# Shaping an antibody against a viral NFACT domain

The target is the NFACT RNA-binding domain-containing protein from Coccolithovirus: MRTYTLESNNKVYVGQNARDNEEMVLFFNEFDALWFHIEDESGPHVIVESASATDIKEASRYARGNHIGKCTVMYCNIRELSKNHKCAVGEFITPENYNTVTLKK

The starting binder is an antibody Fv: VH: EVQLVESGAEVKKPGSSVKVSCKASGDIFNYLTLSWVRQAPGQGLEWMGGILLVPGKANYAQKFQGRVTITADESTSTAYMELSSLRSEDTAVYYCARLAHYYDDDDGEEVVTAVWGQGTTVTVSS VL: QSALTQPASVSGSLGQSVTISCTGSSSDVGYYGYQSWYQQHPGKAPNLMIYDTNRQSGVSNRFSGSKSGNTASLTISGLQAEDEADYYCSSLGLSKGRVFGGGTKLTVL

Backbone model:
Amino acid sequence: MRTYTLESNNKVYVGQNARDNEEMVLFFNEFDALWFHIEDESGPHVIVESASATDIKEASRYARGNHIGKCTVMYCNIRELSKNHKCAVGEFITPENYNTVTLKK
Amino acid sequence: EVQLVESGAEVKKPGSSVKVSCKASGDIFNYLTLSWVRQAPGQGLEWMGGILLVPGKANYAQKFQGRVTITADESTSTAYMELSSLRSEDTAVYYCARLAHYYDDDDGEEVVTAVWGQGTTVTVSS
Amino acid sequence: QSALTQPASVSGSLGQSVTISCTGSSSDVGYYGYQSWYQQHPGKAPNLMIYDTNRQSGVSNRFSGSKSGNTASLTISGLQAEDEADYYCSSLGLSKGRVFGGGTKLTVL
């Protein structure tokens, strides 16, 4: 797991593998945090605790991972994620009406 | 073989603080999380808090919020728990532990770890 | 402070079987299967016996774990004197599940 500092001085946490993603989401589920992930692709899970509105676009750039070009990043409150016995390690079920950010080239 | 080795027994007065160290024989940061668990004489196990070792973010049980501080030092592979405003009921054995997690990685390796320190006896007496 | 409920004590005779229950919320036990069982002898740190329903390496096949609904169970067959110890369930899940059950003292008669 890697940590970066946003322009707001808030921390952004970025999972490096399925194990990081699993433990990171489970740890932060008890906090007021936003979760970010690229839509419809494999990628890092990204978390910002107590995110401000100005943090959202900056944080979503970390969720792009290795994707090149235009993409859509999902985000929601981390407490809206769920998991069942069919989910793999680091895999979670997103809420029906999550938010999005479009990142351009 | 990975081991957690804690600092020695301590005798403290009420109102003082204690800081227990927990040194890993390997890289402690491979654990991702580490917990502190205490056990008063004749009592059960009580989770006090834990730390996400990178970036060093701690979470505390509500009972200990405001009195406990959990930290880690990567350069020495050592975690710390400090308990302040000690009372007689804080007399206990204090364990550091990597609690068990069910974990399948992408390589299909099942990772199950549970490693406990030997425990640190803290006695609080007037 | 524990969301996991265990009986305070159980007993059984040499060679018999006992079962220790641990009941919690569905997020702590029933859906995620992250419950584990620890054995603790007096004066020693706990040892992991069962992770989810799987016996750990080096643990006797007399120990088995199972779950049904929001209850996990530890079964010890062929009771031996050395099985006399305290047994704790613990869970980690999407709820605040970094907790231990209250512990169960097993007495071998």

The site centres on a helix bearing acidic E22 and E23, hydrophobic L26, F27 and F28, and polar N29. E49 and the stretch from R79 to K83 lie nearby. Target residues have no prefix, while H: and L: mark the binder's heavy and light chains, each numbered sequentially.

All structures and outcomes here are computed, not measured, and each effect comes from comparing how modelled interfaces score. Every variant is built on the baseline, the best design so far.

## CDR-H2 and the surrounding loops

What does H:L32->A + H:P55->K + H:D106->E do, given that the leucine rests on E23, the proline meets Y13 and the aspartate has no steady partner?

Prediction: The variant underperforms in silico. It cannot be placed reliably on the target, so contacts offer no explanation.

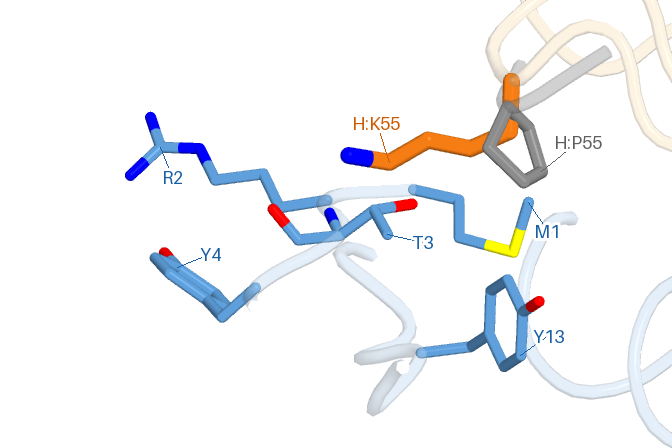
H:P55->K is overlaid on the baseline pose near T3 and Y13, with the old side chain gray, the new one orange and target residues blue. These views use one predicted model apiece and draw its polar contacts as dashes; the text goes by what most predictions agree on, which may be fewer bonds.

How about H:P55->Y + H:Y103->F + L:S95->K, where the old residues touch Y13, R19 and, faintly, E30, respectively?

Prediction: This is a poorer predicted binder, also with an uncertain pose. Both variants remove H:P55, whose rigid ring may help shape CDR-H2.

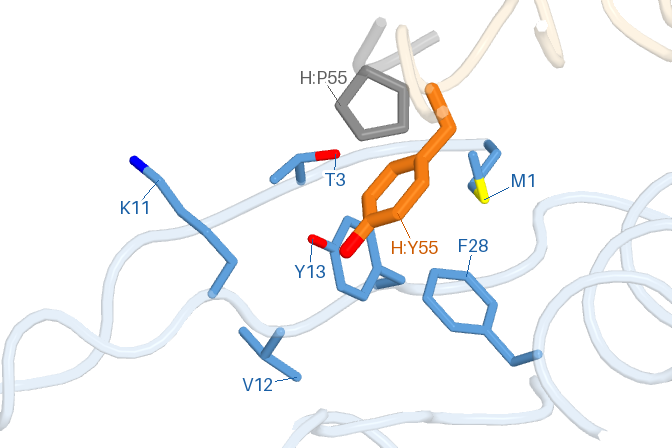
H:P55->Y is overlaid on the baseline pose near Y13 and F28.

H:V54 grazes M1, while H:K57 lies against F27, F28 and F31 and forms a salt bridge with E49. What follows from H:V54->L + H:K57->W?

Prediction: The predicted effect is negative, and no dependable pose emerges. Tryptophan cannot supply lysine's charge, which may contribute.

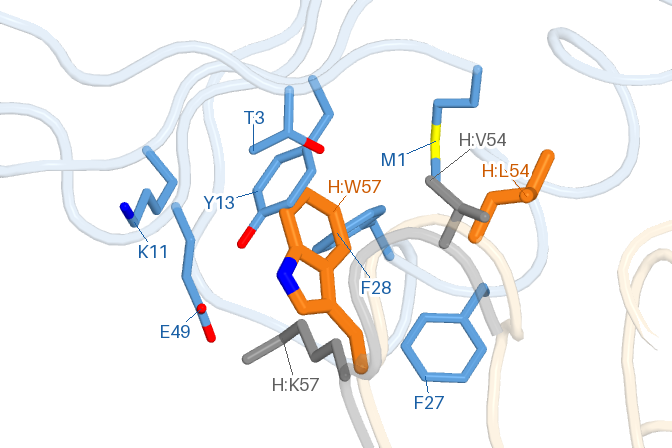
H:V54->L + H:K57->W is overlaid on the baseline pose near M1, F27, F28 and E49.

H:I51 only brushes F27, and H:D104 and H:D106 lack steady contacts. Does H:I51->L + H:D104->K + H:D106->S matter?

Prediction: The variant is about level by the score, so the baseline stands. H:L51 still brushes F27. Elsewhere, L:Y34 gains L26, while H:Y103 leaves R19 and L:Y32 leaves K83, changes that may offset each other.

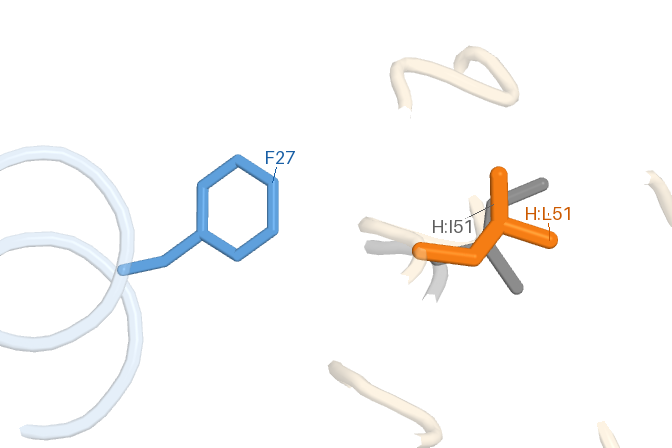
H:I51->L is shown beside F27.

What of H:I51->Y + L:L94->T, which alters that same light contact with F27 and a leucine lying against L26, N29 and S82?

Prediction: It brings a predicted loss, with no trustworthy pose. Crowding by tyrosine or threonine's smaller hydrophobic surface could be responsible.

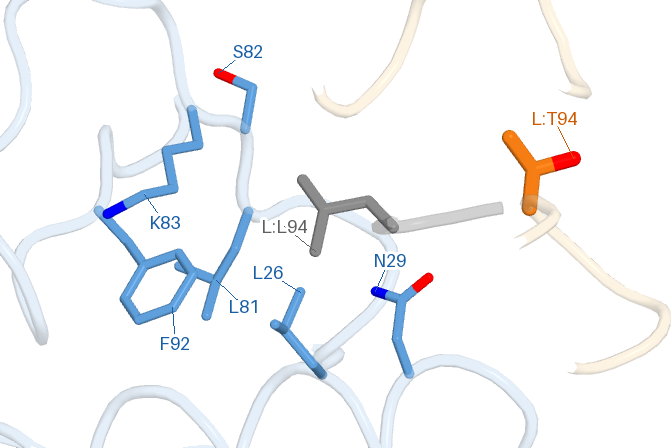
L:L94->T is overlaid on the baseline pose near L26, N29 and S82.

How does H:K57->Y + L:Y31->H fare, replacing the lysine paired with E49 and a tyrosine that skims the target's H85?

Prediction: It is inferior by the score, and the starting design remains the baseline. The pose is uncertain, though removing the charge at H:57 is again a plausible cost.

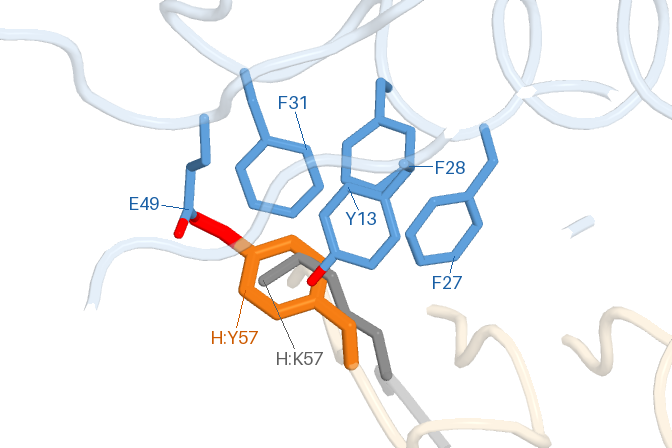
H:K57->Y is shown with F27, F28, F31 and E49.

## The light-chain loops and CDR-H3

L:Y31 has only that glancing contact with H85, and L:L92 has no steady partner. What happens with L:Y31->K + L:L92->F?

Prediction: The variant outperforms in silico and becomes the baseline. In a shifted pose, L:K31 hydrogen-bonds to the R79 backbone and L:F92 meets L26. L:Y32 now bonds to N29 and H:D104 pairs with R19, while H:Y103 leaves R19 and L:L94 leaves L26 and N29. Either mutation could drive this rearrangement.

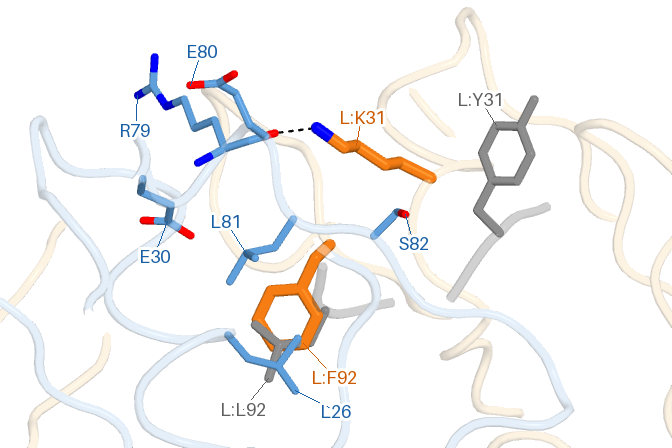
L:Y31->K + L:L92->F is shown near L26 and R79, with the old binder overlaid on the new pose.

In this baseline, H:Y31 has no steady contact, H:E110 touches V89, and L:Y34 touches E22, L26 and K83. What comes of H:Y31->S + H:E110->Y + L:Y34->L?

Prediction: It is a better predicted binder, and all three mutations carry forward. H:S31 brushes E23, H:Y110 keeps V89, and L:L34 keeps L26 and K83. L:K31 adds a hydrogen bond to N29, while the H:D104 salt bridge disappears. Less polar side chains may suit V89 and L26.

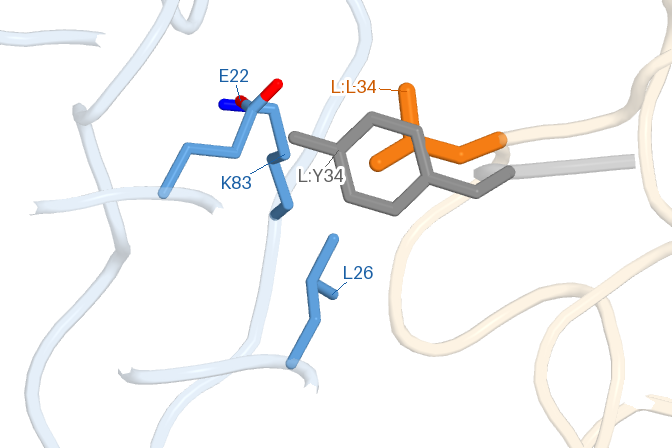
L:Y34->L is shown with E22, L26 and K83.

H:T33 hydrogen-bonds to E23 and touches F27, H:Y110 sits on V89, and L:L94 makes a backbone hydrogen bond with N29. Where does H:T33->Y + H:Y110->F + L:L94->Y lead?

Prediction: The result is a large predicted loss. H:F110 adds A18, L:Y94 bonds to the R79 backbone and H:S31 bonds to D20, but H:Y33 keeps only F27 and H:L52 leaves M1. The lost bonds to E23 and N29 may outweigh the additions.

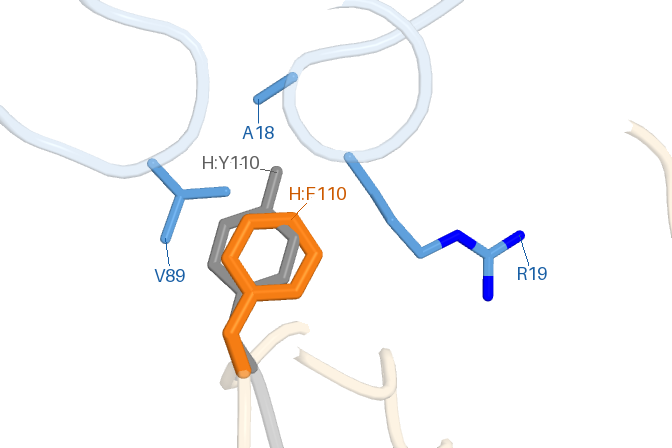
H:Y110->F is shown with A18, R19 and V89.

What about L:G93->E + L:S95->G, at positions that only graze N29 and E30, respectively?

Prediction: The predicted effect is positive, making this the baseline. L:E93 has no steady contact, and L:G95 skims N29, E30 and R79. Between them, L:L94 settles against R79, while L:K31 loses its N29 bond. Moving the flexible glycine may let the loop sit differently.

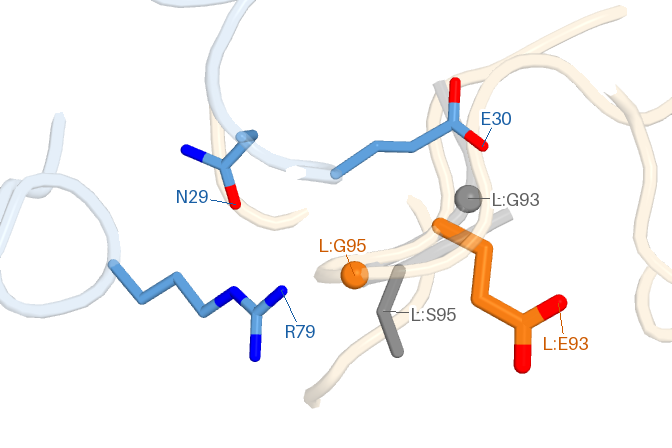
L:G93->E + L:S95->G is shown near N29, E30 and R79.

## Around the helix and the R79–K83 stretch

H:K57 still spans three phenylalanines and pairs with E49, and L:L34 now touches E22, L26 and K83. What is the effect of H:K57->M + L:L34->I?

Prediction: The variant is a far poorer predicted binder. Methionine keeps all four neighbours but forms no salt bridge, and isoleucine retains only E22. Both charge and branching may matter even when size changes little, though their effects cannot be separated here.

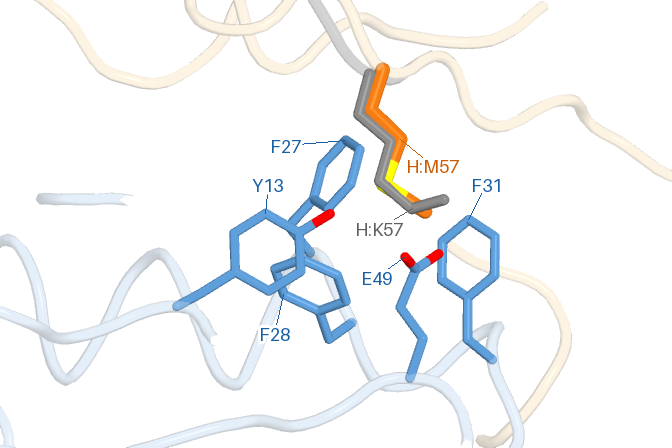
H:K57->M is shown with F27, F28, F31 and E49.

L:Y32 hydrogen-bonds to N29 and nestles among the target's L26, S82, K83 and F92, sharing L26 and K83 with L:L34. How does L:Y32->W + L:L34->W compare?

Prediction: It underperforms in silico. L:W32 bonds to the L81 backbone instead of N29, L:W34 reaches the target's F92, and H:T33 loses its E23 bond. Two bulky rings may displace contacts elsewhere.

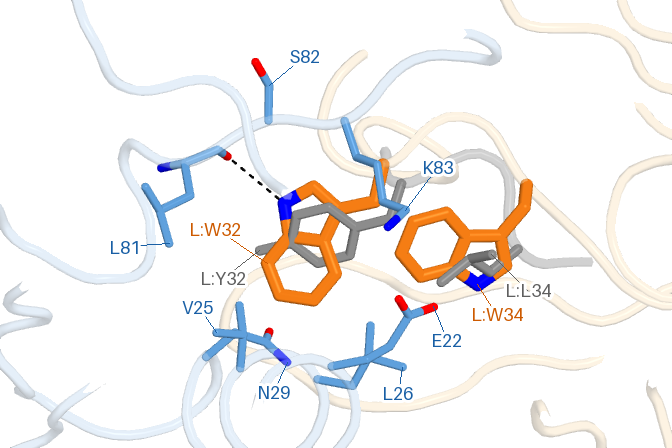
L:Y32->W + L:L34->W is shown with L26, N29, L81 and K83.

H:H101 and L:K96 lightly touch E23 and E30, respectively, while L:K31 bonds to the R79 and L81 backbones and rests on S82. What does H:H101->N + L:K31->L + L:K96->R bring?

Prediction: It is far inferior by the score. H:N101 bonds to E23, but H:R98 loses its salt bridge there, and neither new light-chain residue holds a steady contact. Leucine's side chain cannot donate hydrogen bonds, which probably explains part of the drop.

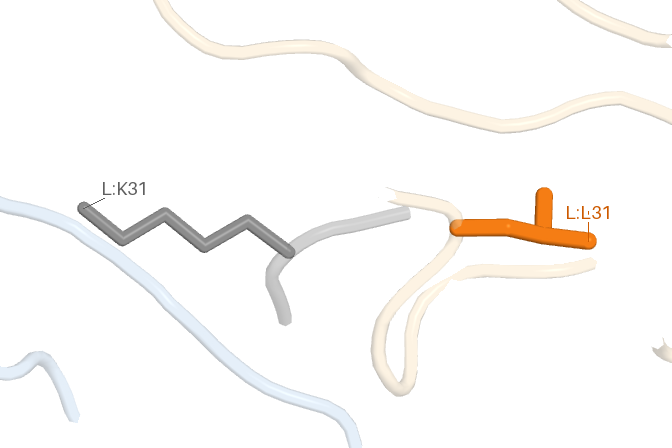
L:K31->L is shown with the old binder overlaid on the new pose and no target residue near enough to draw.

What if L:Y32->F + L:Q35->V replaces the tyrosine bonded to N29 and a glutamine with no steady target contact?

Prediction: The predicted effect is about neutral, and the baseline is kept. L:F32 loses the N29 bond but keeps its other neighbours and adds V25 and L81, while L:V35 finds no partner. The ring seems to matter more than its hydroxyl.

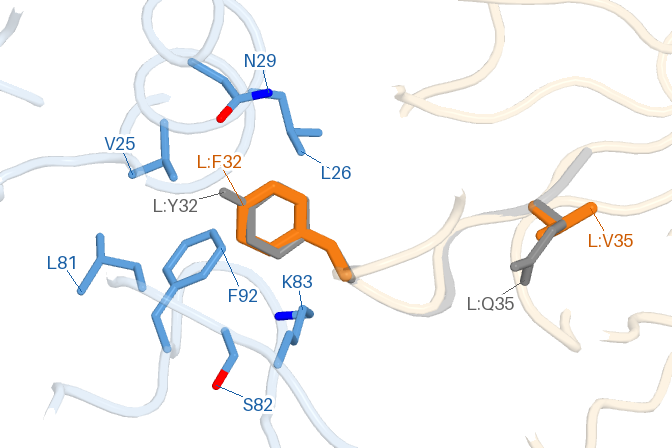
L:Y32->F + L:Q35->V is shown with the target's V25, L26, N29 and F92.

H:L32 now touches M1, D20 and E23, L:Y32 bonds to N29, and L:L94 leans on R79. How does H:L32->Y + L:Y32->F + L:L94->K turn out?

Prediction: The predicted effect is strongly negative. H:Y32 engages R19 instead, L:K94 scarcely reaches R79, and H:Y102 leaves E22. Since L:Y32->F is tolerated in the previous variant, suspicion falls on the added bulk at H:32 or the positive charge beside R79.

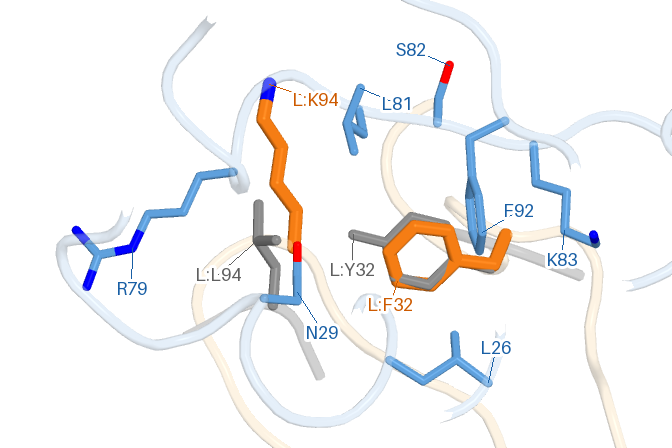
L:Y32->F + L:L94->K is shown with L26, N29, R79 and K83.

With L:Y32 between L26 and K83, L:L94 on R79 and L:G95 skimming N29, E30 and R79, what does L:Y32->M + L:L94->D + L:G95->H do?

Prediction: It gives a predicted loss. L:H95 hydrogen-bonds to R79, but L:D94 only grazes it, and L:M32 loses S82, K83 and the N29 bond. One new bond apparently cannot make up for these losses.

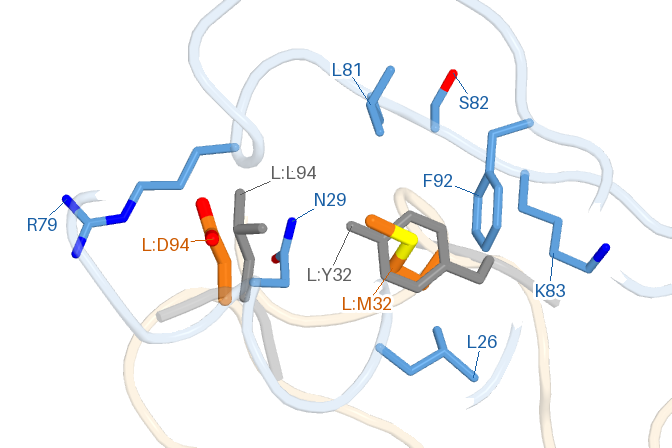
L:Y32->M + L:L94->D is shown with L26, N29, R79 and S82.

## The whole interface

The best design, a far better predicted binder than the start, carries H:Y31->S + H:E110->Y + L:Y31->K + L:Y34->L + L:L92->F + L:G93->E + L:S95->G, and its interface is modelled with confidence.

Its sequence is: VH: EVQLVESGAEVKKPGSSVKVSCKASGDIFNSLTLSWVRQAPGQGLEWMGGILLVPGKANYAQKFQGRVTITADESTSTAYMELSSLRSEDTAVYYCARLAHYYDDDDGEYVVTAVWGQGTTVTVSS VL: QSALTQPASVSGSLGQSVTISCTGSSSDVGKYGLQSWYQQHPGKAPNLMIYDTNRQSGVSNRFSGSKSGNTASLTISGLQAEDEADYYCSSFELGKGRVFGGGTKLTVL

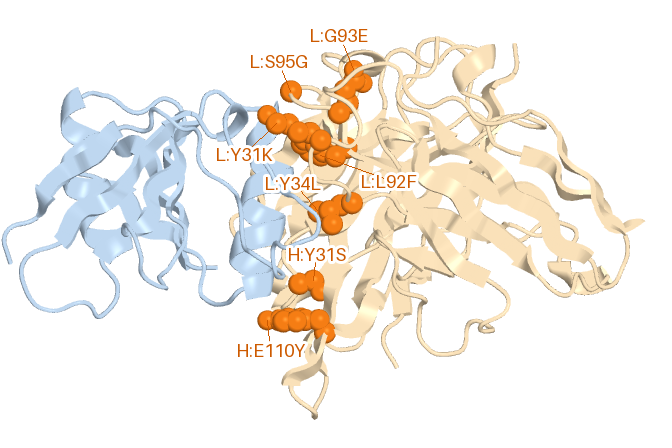
The final complex shows the target in pale blue, the binder in pale orange and the mutated side chains as orange spheres.

What does this target want from a binder? Because mutations come in groups, preferences at single positions are inferences. On the heavy chain, the predictions favor lysine at H:57, whose long chain lies along F27, F28 and F31 while its charge meets E49. They also favor keeping H:L32, H:L52 and H:P55 for packing, with H:T33 and H:R98 as polar partners for E23 and a ring at H:110 against V89.

On the light chain, they favor lysine at L:31 to bond with the target backbone, a single aromatic ring at L:32, and hydrophobic L:L34 and L:F92 around L26. Leucine at L:94, followed by glycine, appears to suit R79. The predictions argue against removing the lysine at H:57 or L:31, making L:94 polar or charged, and fitting bulkier residues at H:32, H:33 or the L:32 and L:34 pair, even when new contacts appear.